Mutating a minibinder against a retrotransposon gag domain-containing protein

The surface this binder covers on its target, a retrotransposon gag domain-containing protein, is built from helices and their adjoining loops. It mixes aromatic rings and leucines with polar and charged side chains.

Target sequence: MKLDVPRFDGADLDDWLFRIEAYFDYYGTPPDTRLQIVSFHLEGRAGAWFQWAKRNDLFFNWPSFITAVKHRFDPNVYEDYEGNLSKLT

Starting binder, 64 residues: MDEAIIKIEEIIKKEITDPSHRKYLQRVLNNLKKIDDSDPSAAIDKLEMLQVLIETLKIVKAQQ

All the structures and binding effects described here were computed, and none was measured.

In the starting model, the binder's third helix made most of the contacts, reaching from target Trp52 to target Leu88. Its second helix lay against the target loop around Asp57, and its first touched target Tyr81 and Leu85. Each mutant was made from the parent, meaning the best design up to that point. Residues belong to the binder unless identified as the target's.

Mutant 1. Predicted binding under Glu48→Leu was severely impaired. In the parent, this third-helix glutamate hydrogen-bonded to target Trp49, rested against target Trp52 and formed a salt bridge with target Arg72. Leucine can pack against a ring but can supply neither polar interaction, which probably accounted for the loss. The mutant could not be placed reliably on the target and was dropped.

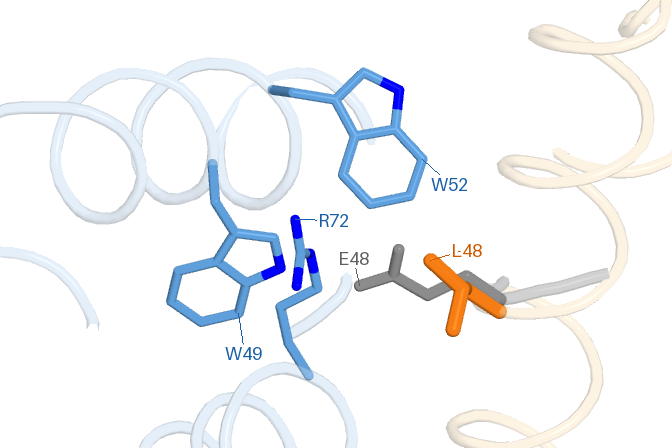
Glu48→Leu, with the old side chain in gray, the new one in orange, and target Trp49, Trp52 and Arg72 in blue. Here and below, any dashes link polar atoms that lie close in one sampled model; the text counts only contacts that most of the models share.

Mutant 2. Per the model, binding after Glu15→Asn/Arg27→Lys/Asp45→Leu fell far below the parent's. Glu15 had only grazed target Leu88, whereas Arg27 on the second helix had formed a salt bridge with target Asp57, and Asp45 had leaned on target Trp52. Lysine keeps the charge but lacks arginine's broad hydrogen-bonding head, and leucine removes an acid. With no dependable pose, the blame could not be divided.

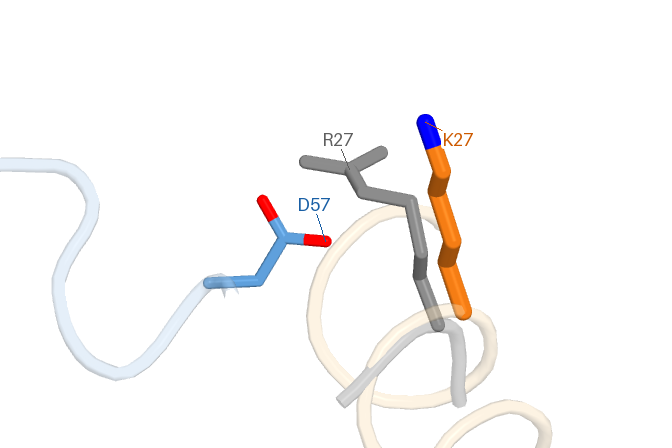
Arg27→Lys beside target Asp57.

Mutant 3. The binder bearing Asp45→His/Glu48→Gln/Ile54→Val was predicted to engage the target less tightly than the parent. Both acids had sat against target Trp52, and Ile54 had fitted among target Tyr81, Asn84 and Leu85. Glutamine can hydrogen-bond but cannot pair charges with target Arg72, and valine fills less space than isoleucine. Either could have contributed, though the new contacts were uncertain.

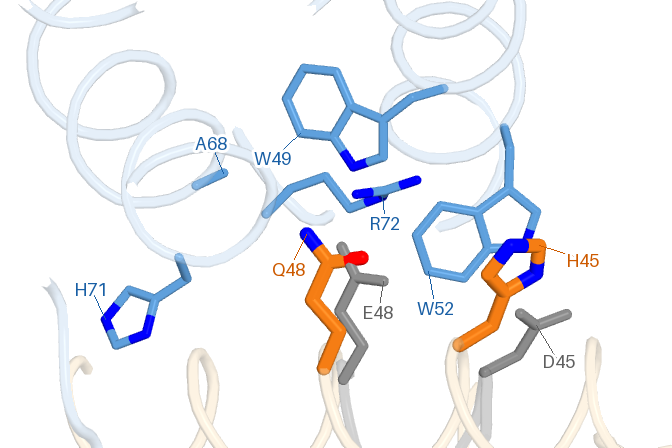
Glu48→Gln and Asp45→His with target Trp49, Trp52 and Arg72.

Mutant 4. The computed effect of Asn31→Phe, judged against the parent, was a reduction in binding. From the second helix, Asn31 had hydrogen-bonded to target Asp57 and to the backbone of target Asn56. A phenyl ring is bulkier and cannot make those bonds, so it plausibly suited this polar spot less well. No trustworthy complex emerged to confirm that.

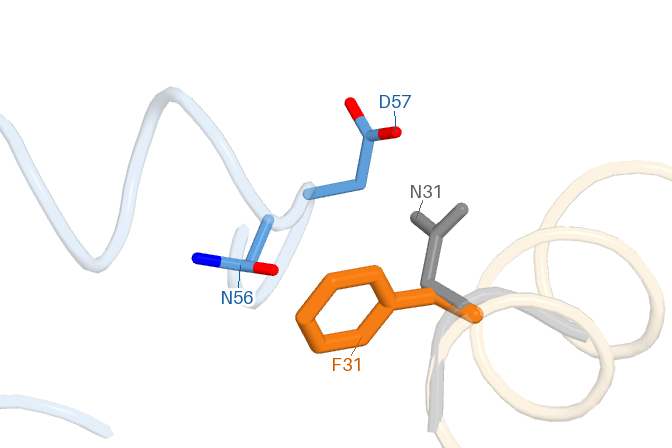
Asn31→Phe laid onto the parent's pose, near target Asn56 and Asp57.

Mutant 5. Val52→Thr was predicted to weaken binding greatly. Val52, midway along the third helix, had nestled against target Ala68 and His71. Threonine has nearly the same shape, with a hydroxyl in place of a methyl, so the likely cost was putting a polar group into a nonpolar contact. The mutant's position on the target was unresolved.

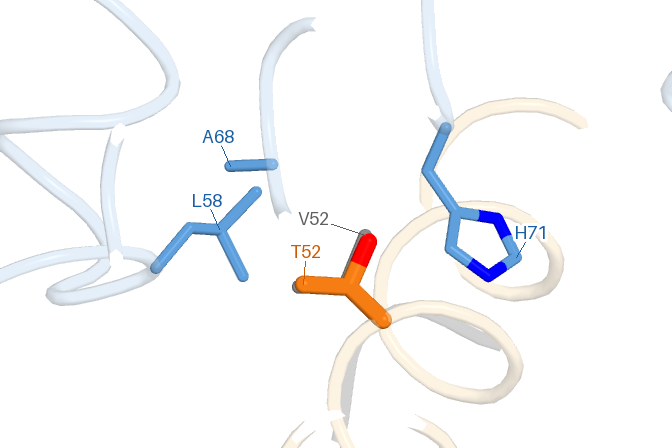
Val52→Thr among target Leu58, Ala68 and His71.

Mutant 6. Modelled binding under Ala4→Gly/Val52→Ser/Lys58→Trp was badly impaired. Ala4 had touched target Tyr81, and Lys58 had lain along target Leu88. Glycine tends to loosen a helix, tryptophan needs much more room, and serine again put a hydroxyl at position 52. That last change echoed mutant 5, but it was not isolated here, and there was no reliable pose to inspect.

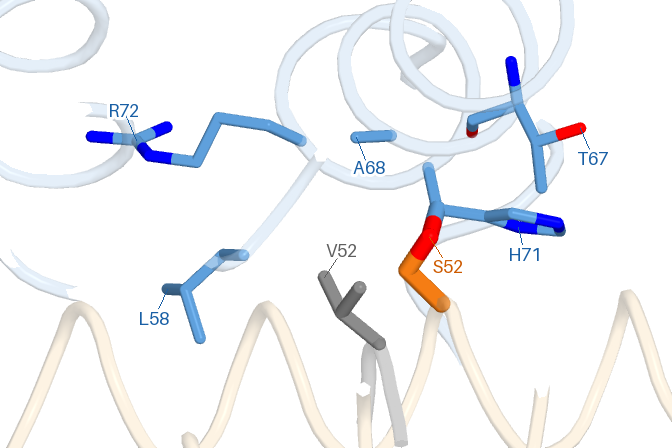
Val52→Ser with target Leu58, Thr67, Ala68, His71 and Arg72.

Mutant 7. After Arg27→Tyr/Val52→His/Ile54→Val, computed binding moved sharply downward from the parent's. Tyrosine gave up the charge that had paired with target Asp57, histidine brought a larger polar ring to the position facing target Ala68 and His71, and valine shortened the side chain facing target Tyr81. Any of these might have hurt, and the model settled on no clear arrangement.

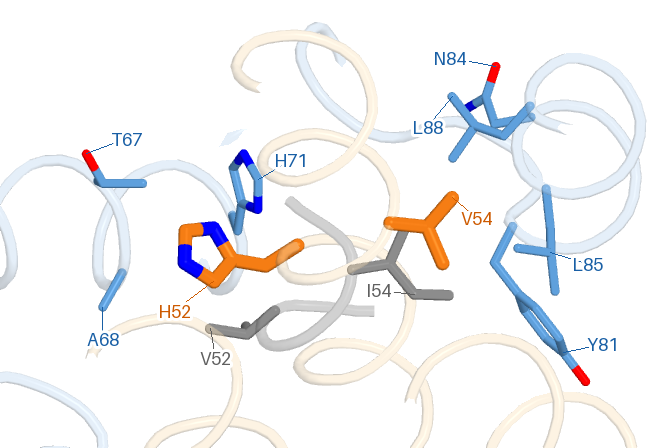
Ile54→Val and Val52→His with target Ala68, His71, Tyr81, Asn84 and Leu85.

Mutant 8. With Arg27→Phe/Leu50→Tyr/Glu55→Asp, the binder was predicted to hold the target far less tightly than the parent did. Phenylalanine could not keep the salt bridge to target Asp57, and tyrosine added bulk where Leu50 had met target Tyr81. Glu55 had touched target Thr67 while sitting near the like-charged target Glu79, and aspartate shortened it without removing the charge. The pose was too uncertain to separate these effects, and the starting design remained the parent.

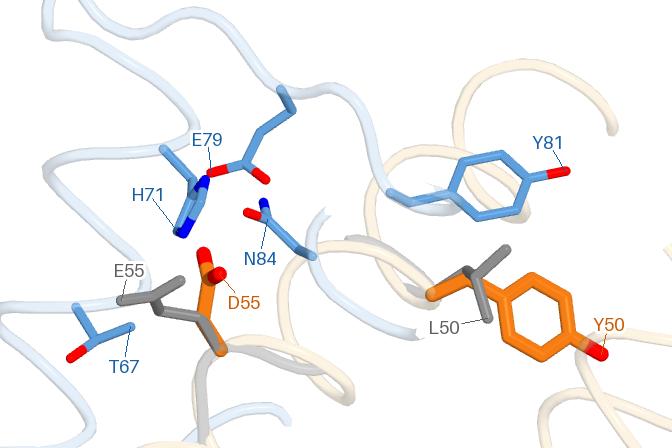
Glu55→Asp and Leu50→Tyr laid onto the parent's pose, with target Thr67, Glu79 and Tyr81.

Mutant 9. The predicted effect of Ile59→Leu on binding was a large improvement. Late in the third helix, isoleucine had packed against target Thr67, whereas leucine reached target Pro63 and Ser64. Elsewhere, His21 met target Phe60, Gln51 met target Tyr81, and Glu55 no longer sat close to target Glu79, although Asn31 lost its hydrogen bond to target Asp57. Moving the side chain's branch one carbon outward may have let the helix seat better. This mutant became the parent.

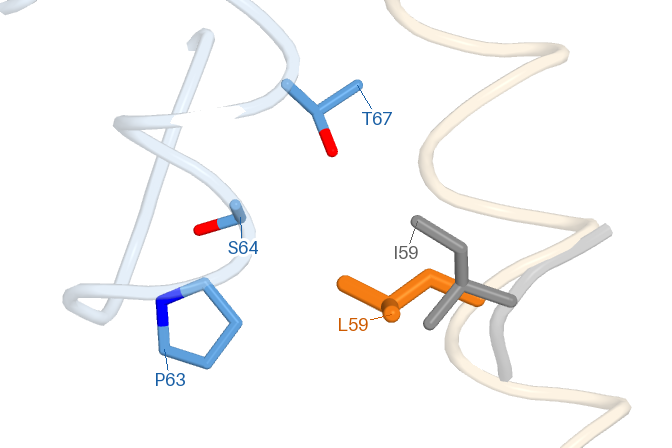
Ile59→Leu with target Pro63, Ser64 and Thr67.

Mutant 10. Tyr24→His was predicted to weaken binding substantially. On the second helix, Tyr24 had packed against target Asp57 and Phe60 and hydrogen-bonded to the backbone of target Asp57 and Phe59. Histidine kept only the contact with target Phe60, probably because it is too short to reach that backbone. Gln51 also left target Tyr81, and new packing elsewhere, including Val52 against target Leu58, did not compensate.

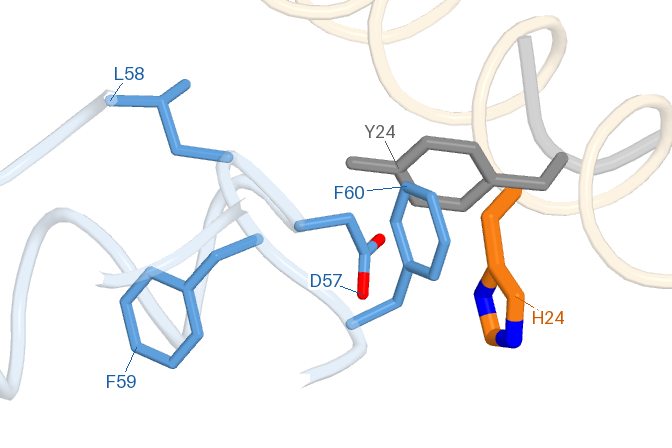
Tyr24→His beside target Asp57, Leu58, Phe59 and Phe60.

Mutant 11. Computed binding under Thr17→Lys/Tyr24→His/Leu59→Ile was strongly impaired. Position 17, in a loop, made no lasting contact either way. His24 again lacked the backbone hydrogen bonds, and Ile59 returned from target Pro63 and Ser64 to target Thr67. Asn31 gained hydrogen bonds to the target, but the mutant paired a mutation already unfavorable alone with the reversal of a favorable one, which likely explained the result.

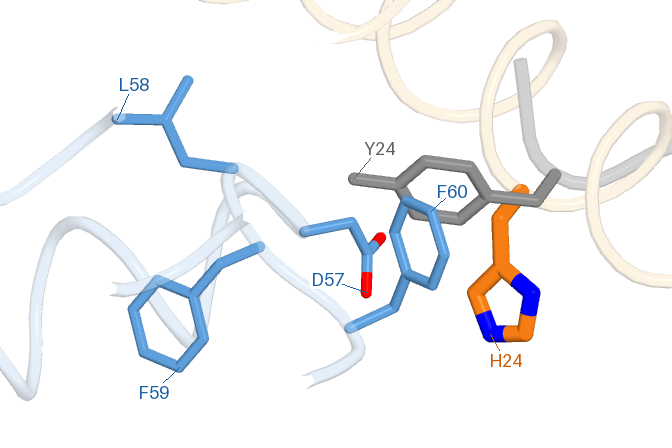
Tyr24→His with target residues Asp57 through Phe60.

Mutant 12. Per the model, binding after Asp45→Leu dropped steeply relative to the parent. Both side chains packed against target Trp52 from early in the third helix, so the contacts did not explain the loss. One guess is that the acid helped electrostatically in the neighborhood of target Arg72. The same mutation may also have contributed to the outcome of mutant 2.

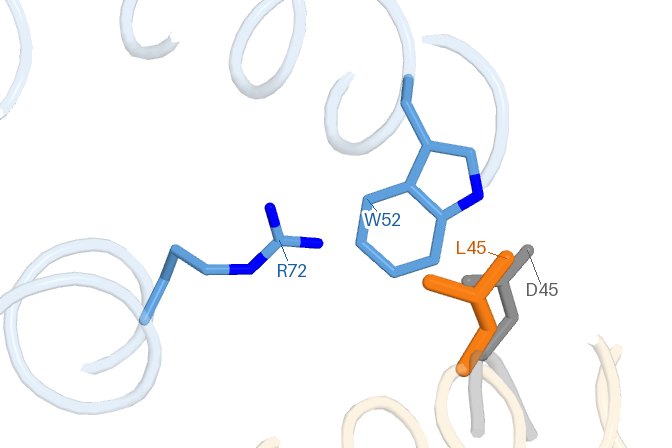
Asp45→Leu with target Trp52 and Arg72.

Mutant 13. The binder carrying Lys7→Glu/Glu15→Arg/Val52→Gln was modelled as engaging the target much less tightly than the parent. Charges on the first helix were reversed where Lys7 had rested on target Leu85 and Glu15 had brushed target Leu88. Glutamine made position 52 longer and polar, a reasonable suspect given mutant 5, though the combined mutations and an unsettled pose left the cause open.

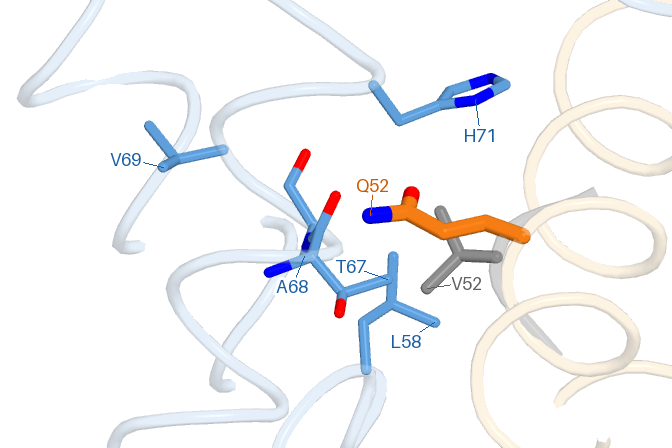
Val52→Gln laid onto the parent's pose, with target Leu58, Ala68 and His71.

Mutant 14. The effect of Met49→Glu was a large reduction in predicted binding. This third-helix methionine had tucked among target Trp52, Asn56 and Leu58. Burying a carboxylate in such largely nonpolar surroundings means stripping away its water with no opposite charge in return. That was the probable penalty, although no convincing bound structure was obtained.

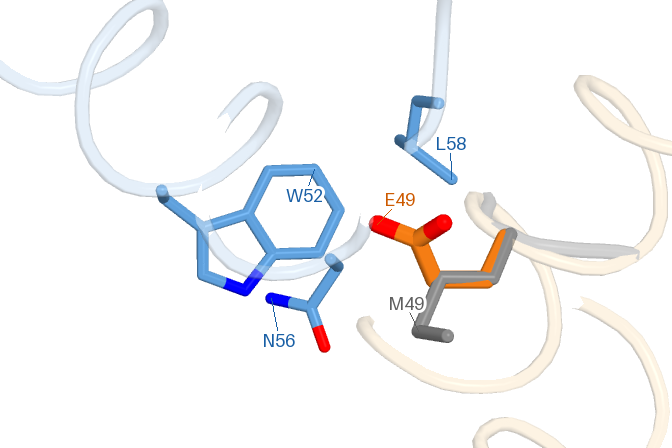
Met49→Glu laid onto the parent's pose, among target Trp52, Asn56 and Leu58.

Mutant 15. Glu15→Gln/Tyr24→His/Val28→Phe was predicted to improve binding. Position 15 still only skimmed target Leu88, and His24 again kept just target Phe60. Val28 had touched target Asp57, while Phe28 also reached target Leu58. Leu25 gained target Phe60, and Asn31 hydrogen-bonded to the backbone of target Asn56, while Ala4, Glu55 and Leu59 lost packing with target Tyr81, Thr67 and Ser64, respectively. Since Tyr24→His alone had been harmful, the larger Phe28 may have complemented the smaller His24 a helical turn away, but no mutant isolated its contribution. All three mutations were carried forward.

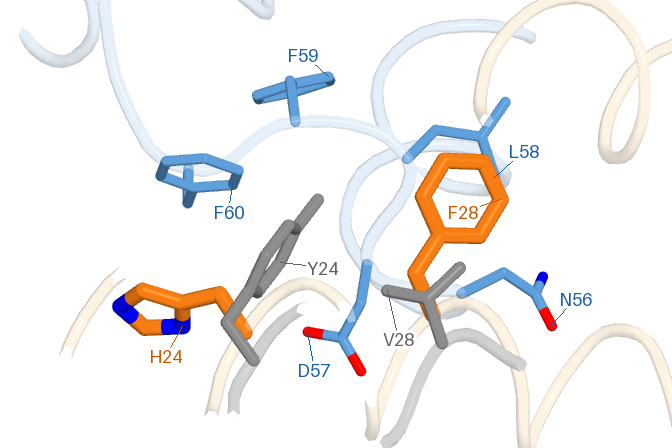
Tyr24→His and Val28→Phe with target residues Asn56 through Phe60.

Mutant 16. Predicted binding under Ala4→Met/Asp45→Arg/Ile54→His was greatly impaired. Ile54 had packed among target Tyr81, Asn84 and Leu85, but His54 made no persistent contact, and neither did Met4. Arg45 still lay against target Trp52, yet Glu48 lost its hold on target Trp49 and Trp52, and Lys7 left target Leu85. Lost hydrophobic packing and the charge reversal could both have contributed. The parent was kept.

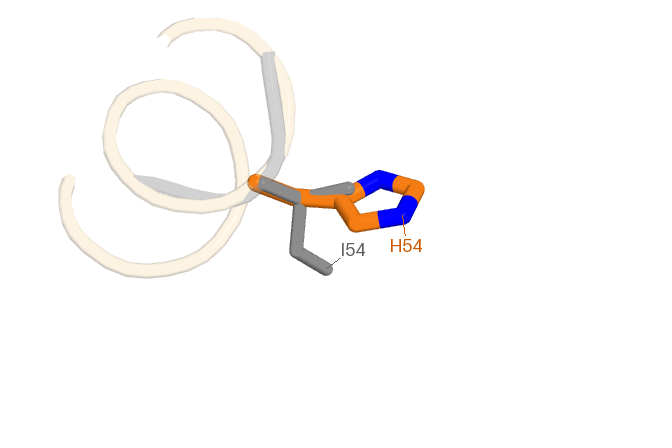
Ile54→His with the parent laid onto the new pose, where no target residue was near enough to draw.

The best design overall was mutant 15, which carried Glu15→Gln/Tyr24→His/Val28→Phe/Ile59→Leu relative to the start. Its predicted binding was far better than the starting design's, and its interface was modelled with confidence.

Final sequence: MDEAIIKIEEIIKKQITDPSHRKHLQRFLNNLKKIDDSDPSAAIDKLEMLQVLIETLKLVKAQQ

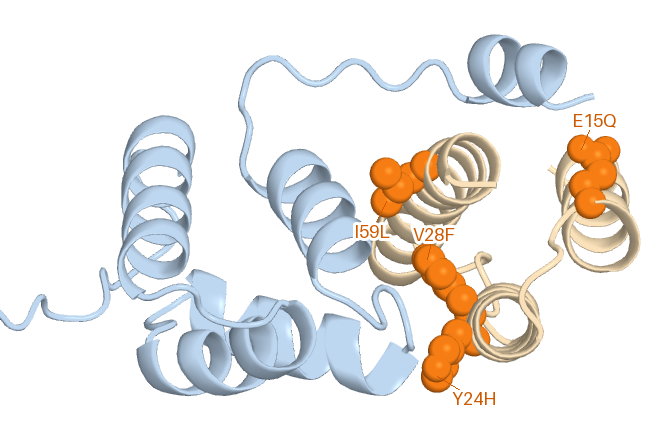
The whole final complex, with the target in pale blue, the binder in pale orange and the side chains that differ from the start as orange spheres.

The predictions favored an interface carried by the third helix, with closely fitted nonpolar side chains. Met49 sat against target Trp52 and Leu58, Val52 against target Ala68 and His71, and Leu59, in preference to isoleucine, against target Pro63. Ile54 against target Tyr81 and Leu85 also looked worth keeping, though it was only ever changed alongside other positions. Around target Trp52 the predictions favored acids at 45 and 48, with Glu48 bonding to target Trp49 and Arg72.

Along the target loop, the favored design paired Arg27 and Asn31 with target Asp57 and Asn56, and laid rings against target Leu58 and Phe60. Histidine at 24 was favored only together with Phe28 and Gln15, and tyrosine did better otherwise. The changes to avoid, by these predictions, were leucine at 45 or 48, an acid at 49, polar side chains at 52 and phenylalanine at 31.